# Nanobody mutants against a cupredoxin domain-containing protein

The target was a cupredoxin domain-containing protein from Hyphomicrobiales.

Target sequence: MAVAFCGGALVAASPALAEDGPTLTLTVKDHKFDQAQPKAVANKPFTIIVKNLDQTPMEFESKSLRVEKIIKGGAEASFKIRALAPGKYKFEDEFHDKTAKGELVVE

Starting nanobody, numbered sequentially like the target: QVQLVESGGGLVQPGGRLRLSCAASGFTFSIFLMQWYRQSPGTERELVAAISGKGHVTDYGDSVKGRFTISRDNAKTTVYLEMNSLKPEDTATYYCSAYGKVGSYWGRGTQVTVSS

The two are predicted to dock like this:
Amino acid sequence: MAVAFCGGALVAASPALAEDGPTLTLTVKDHKFDQAQPKAVANKPFTIIVKNLDQTPMEFESKSLRVEKIIKGGAEASFKIRALAPGKYKFEDEFHDKTAKGELVVE
Amino acid sequence: QVQLVESGGGLVQPGGRLRLSCAASGFTFSIFLMQWYRQSPGTERELVAAISGKGHVTDYGDSVKGRFTISRDNAKTTVYLEMNSLKPEDTATYYCSAYGKVGSYWGRGTQVTVSS
């Protein structure tokens, strides 16, 4: 089956390949995010998924993204993010903020 | 010296209610994540509920969501667990736990038994 996704025409009603808001996945292990400067597209809503692979709890927090949530060890959480102006948006794990922090680059 | 002292456990019938308390001392209570865990004999300890230091954010285990409510009073350095609609499966030792940047602490637990 040749599902030509790259550059393809829009498909009305959505199979899994239809226009879906972008999803950014951040993974925490050993109290570190897997991406220090993840990227997102300006002026477009998107979703952040945060996966906590550690056994200790974390608190994903960002004042500029307007998110704050406890994520228990081994769990994940999903955050719908409003359209953002270009810029850098800091985030962290409140309990491990010396190592588990990053900066979303929106451009 | 850090202390976490649970109270309020006991024997209750199915459908009943209990309120657990955990009195804390010896650390800066307001900057710690406070948690309730439970464990039955022969099982792994499981998270029941958690509440952020300022009390604005909570989380619950799937089996207790909608029935249990965690809260805290930072002035009294106490965390609570309101347990409603109790089931035999909720029978366990319930532990208070504090997690923060400098470490974690555990109470000795209080027994909750739900039986006819």

All structures and outcomes here were computed, so every statement about binding is a prediction from a modelled interface rather than a measurement.

## CDR2 and the strand around target Glu68

The first mutant put asparagine in place of His56 and leucine in place of Val57 in CDR2, with arginine in place of Lys101 in CDR3. It scored above the starting design and became the reference. His56 had made no steady contact, whereas Asn56 hydrogen-bonded to the target's Glu68. The longer Leu57 kept valine's packing against target Glu68, Lys69 and Ile70 and also reached Glu59. Arg101, like lysine, lay against target Phe95 and formed a salt bridge with Asp97. The added CDR2 contacts may explain the gain, although no change was tested alone.

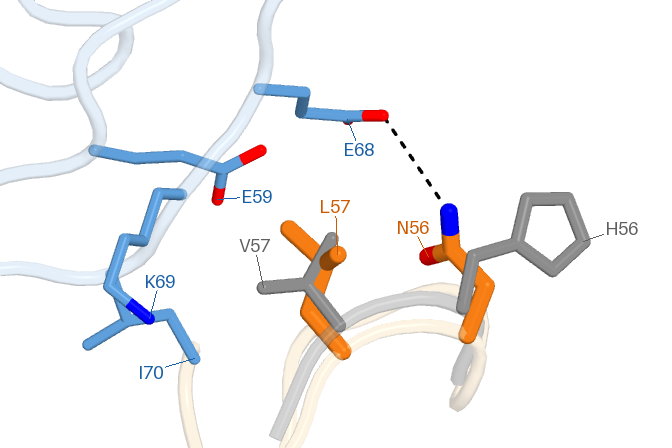
Leucine in place of Val57 and asparagine in place of His56 beside target Glu59, Glu68, Lys69 and Ile70, with old side chains gray, new ones orange and target residues blue. These views use one predicted model apiece and draw its polar contacts as dashes; the discussion ignores those that don't recur across predictions.

With arginine in place of Lys54 in CDR2, predicted affinity held about level, and the reference stayed. The lysine had no lasting partner, while the arginine formed a salt bridge with target Glu68. An exposed ion pair may barely repay the cost of shedding water and immobilizing a long side chain.

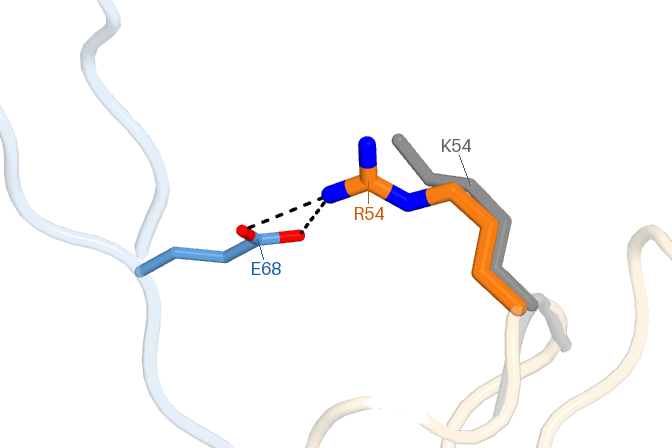
Arginine in place of Lys54, with target Glu68.

## CDR3, CDR1 and the surface around target Pro57 and Phe95

Glutamine in place of Gly100 in CDR3 ranked far lower than the reference. The glycine had only grazed target Phe95, and the mutant could not be placed on the target with confidence. There may be no room for a side chain here, or the loop may need a backbone shape that glycine adopts most easily.

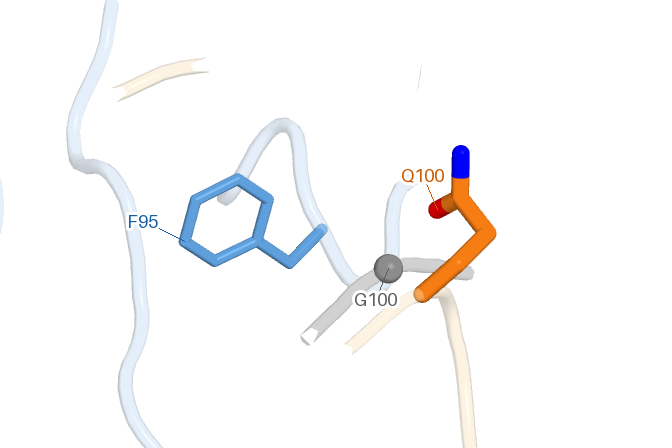
Glutamine in place of Gly100, with target Phe95.

The next mutant combined phenylalanine in place of Leu33 in CDR1, histidine in place of Leu57 and tryptophan in place of Arg101. Predicted affinity fell steeply, and no reliable complex emerged. Leu33 had nestled against target Pro57, Ile70 and Phe95, and Leu57 against the strand residues. Rigid rings might fit poorly at either position, and tryptophan could not reproduce the salt bridge to target Asp97.

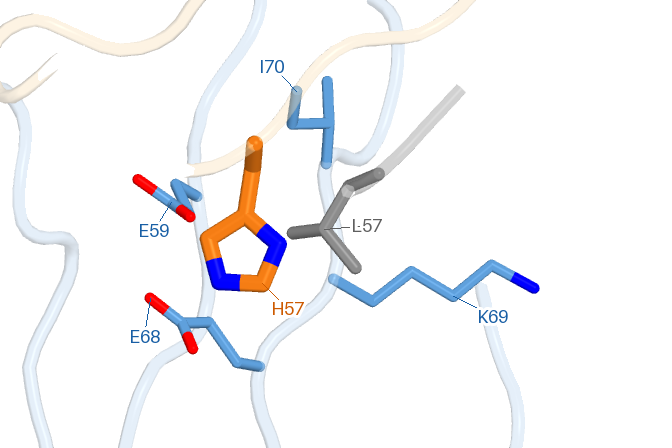
Histidine in place of Leu57, with target Glu59, Glu68, Lys69 and Ile70.

Phenylalanine in place of Leu33, paired with leucine in place of Tyr99 in CDR3, scored far below the reference. Its position on the target was uncertain. Tyr99 had packed against target Thr56, Pro57, Phe95 and His96 and hydrogen-bonded to His96, and leucine offers neither the broad ring nor the hydroxyl. Crowding by Phe33 could also have contributed.

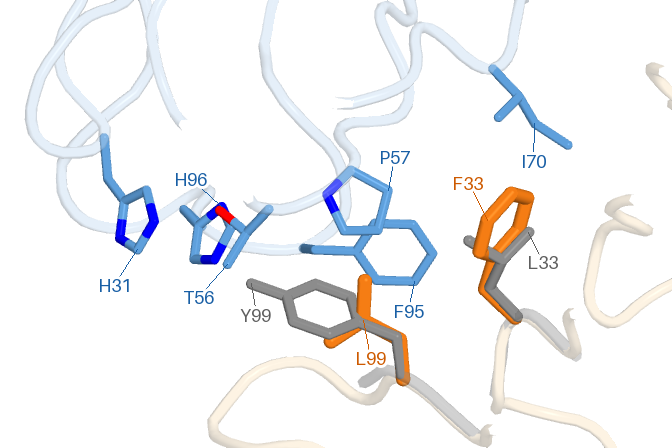
Leucine in place of Tyr99 and phenylalanine in place of Leu33, overlaid on the earlier pose with target His31, Thr56, Pro57, Ile70, Phe95 and His96.

Leucine in place of Gln35 in CDR1 raised predicted affinity, and this mutant became the reference. Both side chains only brushed target Pro57. Elsewhere, the binder's Ala50 gained packing against target Ile70, while Leu57 lost its contact with target Lys69. A nonpolar side chain may suit the proline's surroundings better than an amide, or may settle neighboring binder residues, but the direct contact did not explain the gain.

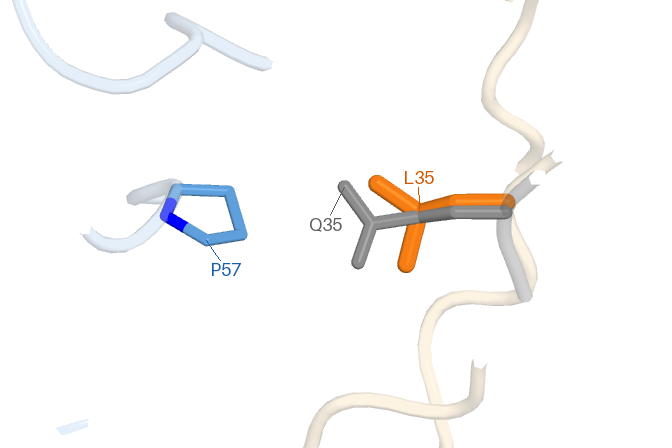
Leucine in place of Gln35, with target Pro57.

## CDR2 and CDR3 around target Ile70 and Phe95

Arginine in place of Lys54, now with leucine in place of Thr58 in CDR2, ranked about even with the reference and was not kept. This time Arg54 found no steady partner, suggesting that its earlier salt bridge was easily lost. Thr58 had made no stable contact, and Leu58 merely skimmed target Ile70, apparently burying too little surface to matter.

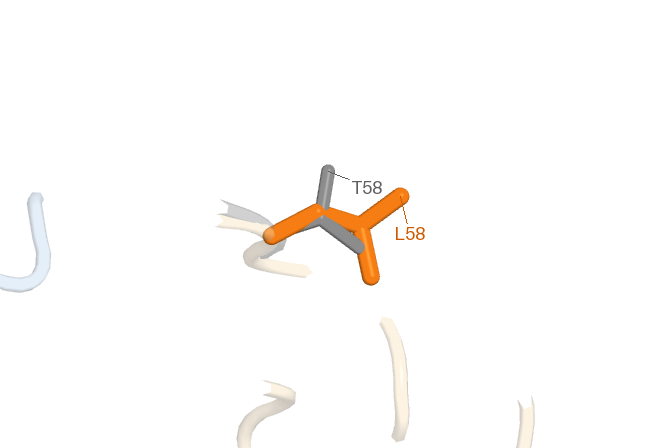
Leucine in place of Thr58, with no target residue near enough to be drawn.

A mutant with glycine in place of Ala50 in CDR2, serine in place of Gly100 and phenylalanine in place of Arg101 ranked far lower. It had no dependable binding mode. In the reference, Arg101 hydrogen-bonded to the backbone of target Glu94, besides contacting Phe95 and Asp97. Phenylalanine could supply neither that bond nor the charge. The mutant also removed the methyl group that met target Ile70 and added a side chain at position 100, so the cause could not be isolated.

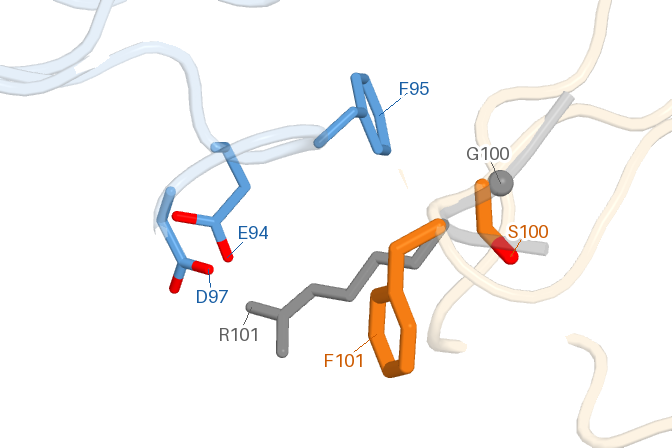
Phenylalanine in place of Arg101 and serine in place of Gly100, with target Glu94, Phe95 and Asp97.

Predicted affinity fell with methionine in place of Leu35 and histidine in place of Tyr99. Met35 packed more fully against target Pro57 than leucine had. His99 kept contact with target Thr56, Pro57 and Phe95 and hydrogen-bonded to the Pro57 backbone. However, tyrosine's hydrogen bonds to Thr56 and His96 disappeared, as did its packing against His96 and the contact between the binder's Ala50 and target Ile70. The smaller ring seemed to fill only part of tyrosine's role, though methionine may have shared in the loss.

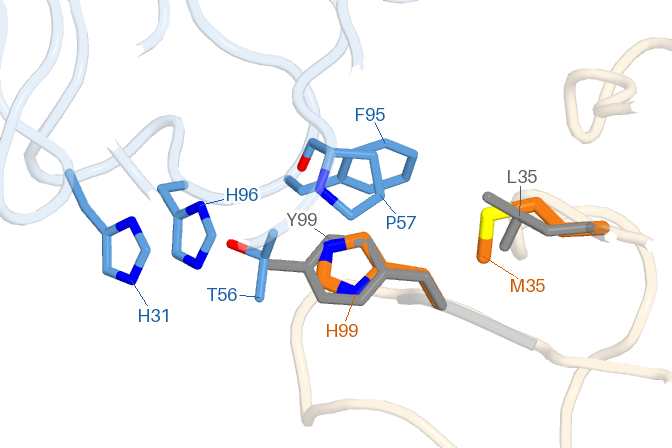
Histidine in place of Tyr99 and methionine in place of Leu35, with target His31, Thr56, Pro57, Phe95 and His96.

Tyrosine in place of Phe32 in CDR1, together with leucine in place of Asp59 in CDR2, scored above the reference and replaced it. Neither aromatic residue at position 32 made steady contact. Asp59 had rested against target Ile70, whereas Leu59 covered both Ile70 and Lys72, and Leu57 regained target Lys69. Leucine plausibly suited the isoleucine and the hydrocarbon stem of the lysine better than a carboxylate did, although an indirect effect of Tyr32 could not be excluded.

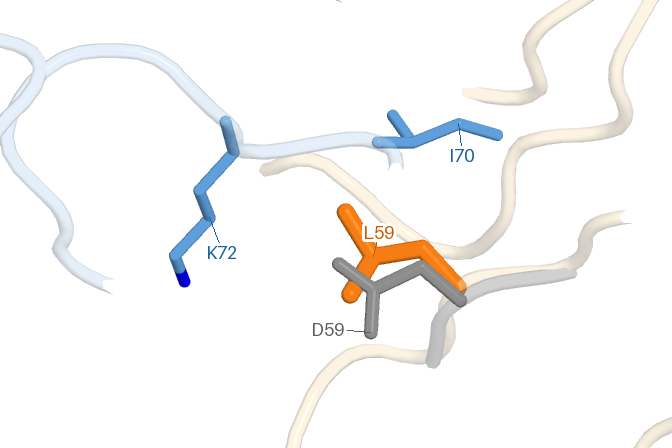
Leucine in place of Asp59, with target Ile70 and Lys72.

## CDR2 and the acidic residues near target Glu59

Valine in place of Asn56, aspartate in place of Leu57 and asparagine in place of Tyr99 together ranked far lower. No trustworthy pose was found. Valine could not keep the hydrogen bond to target Glu68, and asparagine lacked the ring that had covered target Pro57 and Phe95. Aspartate would also have brought negative charge close to target Glu59 and Glu68, where leucine had packed.

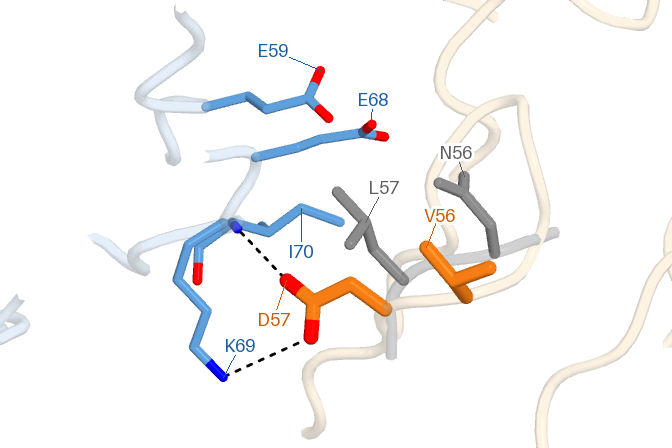
Aspartate in place of Leu57 and valine in place of Asn56, with target Glu59, Glu68, Lys69 and Ile70.

The mutant with lysine in place of Ser52 in CDR2 and histidine in place of Asn56 scored far below the reference. Ser52 had lightly touched target Glu59 and Ile70, while Lys52 packed against Glu59 and formed salt bridges with Glu59, Glu68 and Glu94. Yet His56 barely reached Glu68, giving up asparagine's hydrogen bond. The binder's Arg101 also lost its backbone hydrogen bond and salt bridge to target Glu94, along with its packing against Phe95. The lysine may have competed for Glu94 or pushed the surfaces out of register.

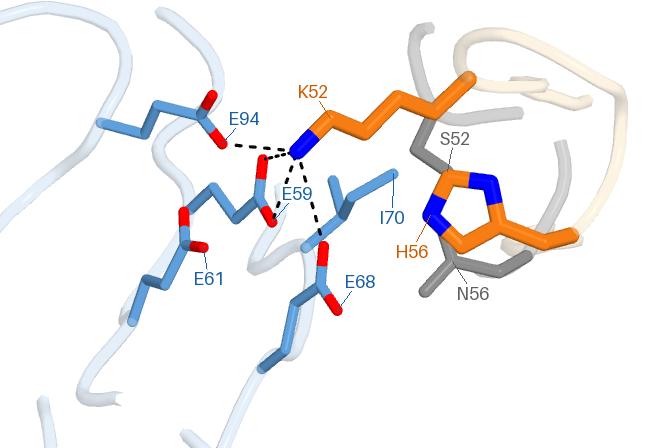
Lysine in place of Ser52 and histidine in place of Asn56, with target Glu59, Glu61, Glu68, Ile70 and Glu94.

Predicted affinity dropped sharply with valine in place of Ala50 and glutamine in place of Tyr99. The complex could not be modelled with confidence. Ala50 had only just met target Ile70, but a branched side chain might still have crowded its neighbors. Glutamine can form hydrogen bonds, yet it lacks the flat ring that lay against target Thr56, Pro57 and Phe95.

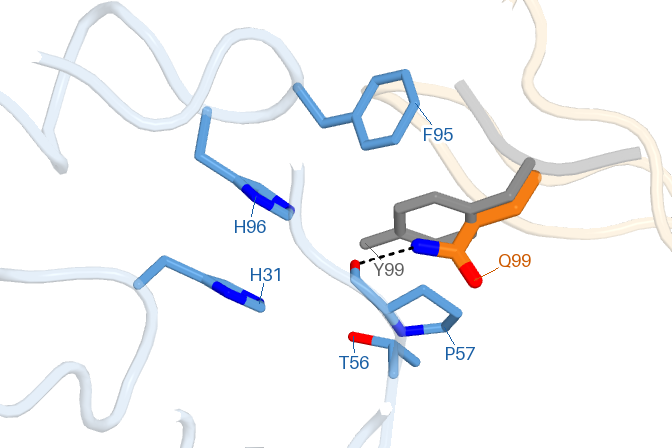
Glutamine in place of Tyr99, with target His31, Thr56, Pro57, Phe95 and His96.

On its own, tryptophan in place of Ser52 ranked far lower. The mutant had no convincing placement on the target. Serine's faint contact with target Glu59 and Ile70 apparently did not signal room for a large ring. Together with the lysine mutant, this suggested that position 52 needed to stay small.

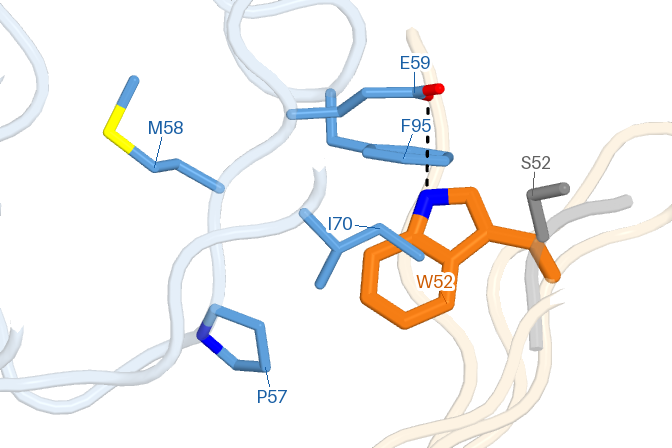
Tryptophan in place of Ser52, with target Pro57, Met58, Glu59, Ile70 and Phe95.

## The hydrophobic patch around target Pro57

Arginine in place of Leu33, proline in place of Ala50 and asparagine in place of Leu57 gave a mutant that scored far below the reference. Its binding mode was unresolved. Arginine would have set a charge among target Pro57, Ile70 and Phe95, and asparagine would have offered Ile70 less nonpolar surface than leucine. Proline might also have distorted the binder's own strand.

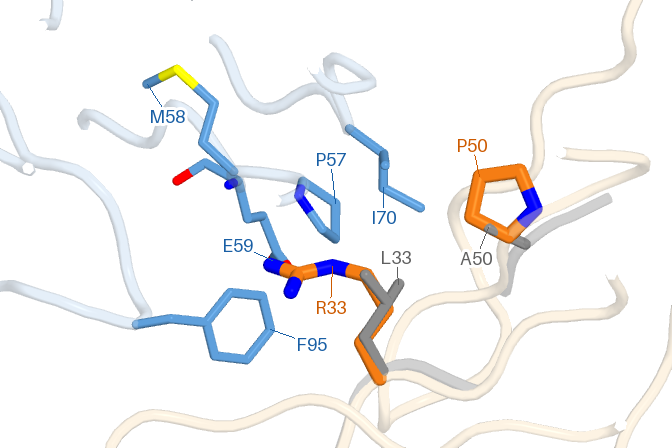
Arginine in place of Leu33 and proline in place of Ala50, overlaid on the earlier pose with target Pro57, Met58, Glu59, Ile70 and Phe95.

With arginine in place of Leu35, asparagine in place of Ser52 and glutamate in place of Gly100, predicted affinity fell a long way. No well-defined complex resulted. All the original residues had touched the target only lightly, and each replacement was larger. Crowding was one possible cause, and new charges beside target Pro57 and Phe95 were another.

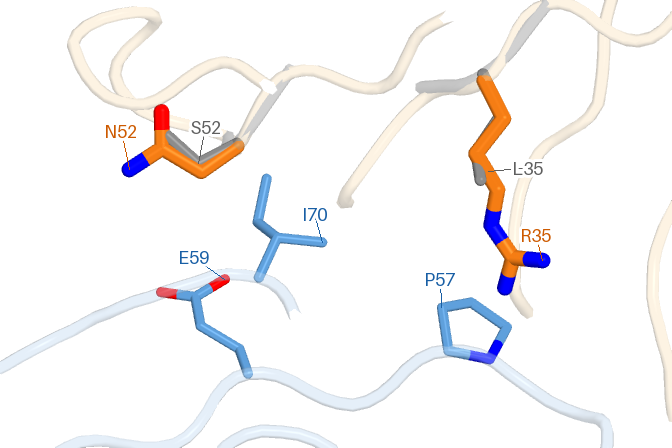
Arginine in place of Leu35 and asparagine in place of Ser52, overlaid on the earlier pose with target Pro57, Glu59 and Ile70.

Tyrosine in place of Asn56 and asparagine in place of Tyr99 ranked far lower than the reference. The model gave no credible pose. The changes replaced the amide that bonded to target Glu68 and the ring that lay against Pro57 and Phe95 and bonded to His96. Tyr99 was never changed alone, but every mutant lacking it scored below its reference.

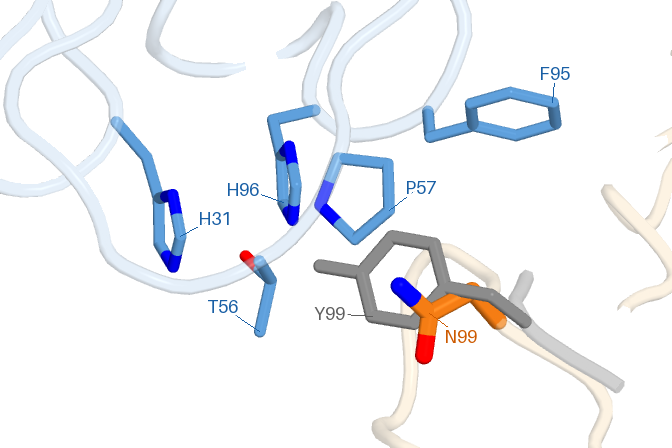
Asparagine in place of Tyr99, with target His31, Thr56, Pro57, Phe95 and His96.

A mutant carrying aspartate in place of Leu35 and serine in place of Thr58 scored far below the reference, and it too could not be positioned reliably. Leu35 had sat at the edge of target Pro57, and Thr58 at the edge of Ile70. Serine was the milder change, so a partly buried charge at position 35 seemed the likelier cause.

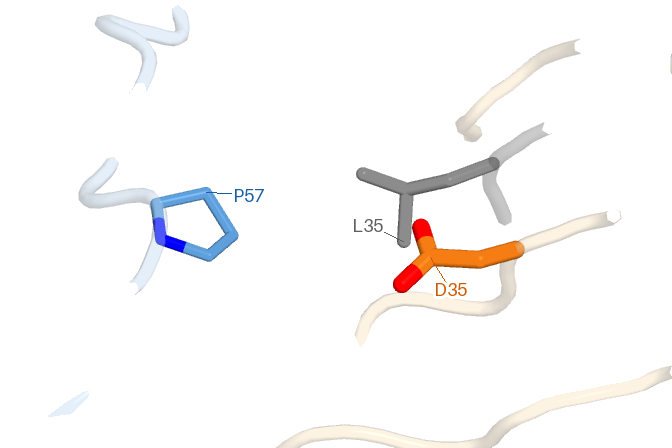
Aspartate in place of Leu35, with target Pro57.

## The whole interface

The best design was the reference carrying Tyr32, Leu35, Asn56, Leu57, Leu59 and Arg101. It ranked far higher than the starting nanobody, and its predicted interface was moderately confident.

Final sequence: QVQLVESGGGLVQPGGRLRLSCAASGFTFSIYLMLWYRQSPGTERELVAAISGKGNLTLYGDSVKGRFTISRDNAKTTVYLEMNSLKPEDTATYYCSAYGRVGSYWGRGTQVTVSS

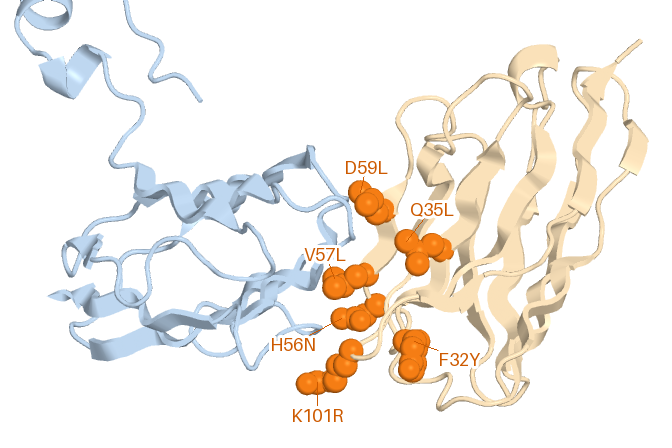
The whole final complex, with the target pale blue, the binder pale orange and side chains that differ from the start as orange spheres.

The predictions favored nonpolar cover for the target's Pro57, Ile70 and Phe95. Binder Leu33 met all of these, Leu57 extended along the neighboring strands, and Leu59 and framework Leu47 reached target Lys72. Leucine was also preferred to glutamine at binder position 35. Tyr99 supplied a ring against target Thr56, Pro57 and Phe95, with a hydrogen bond to His96.

Around this patch, the models favored a compact hydrogen-bond donor at binder position 56 for target Glu68, and a long positive side chain at 101 for Glu94 and Asp97. They argued against bulk at binder positions 52 and 100 and, less directly because changes came together, against rings at 33, departing from Ala50, charges at 33 or 35, polar residues at 57 and losing Tyr99. Extra salt bridges from positions 52 and 54 came with no predicted gain, so the predictions favored a close fit over simply adding positive charge near the target's acidic residues.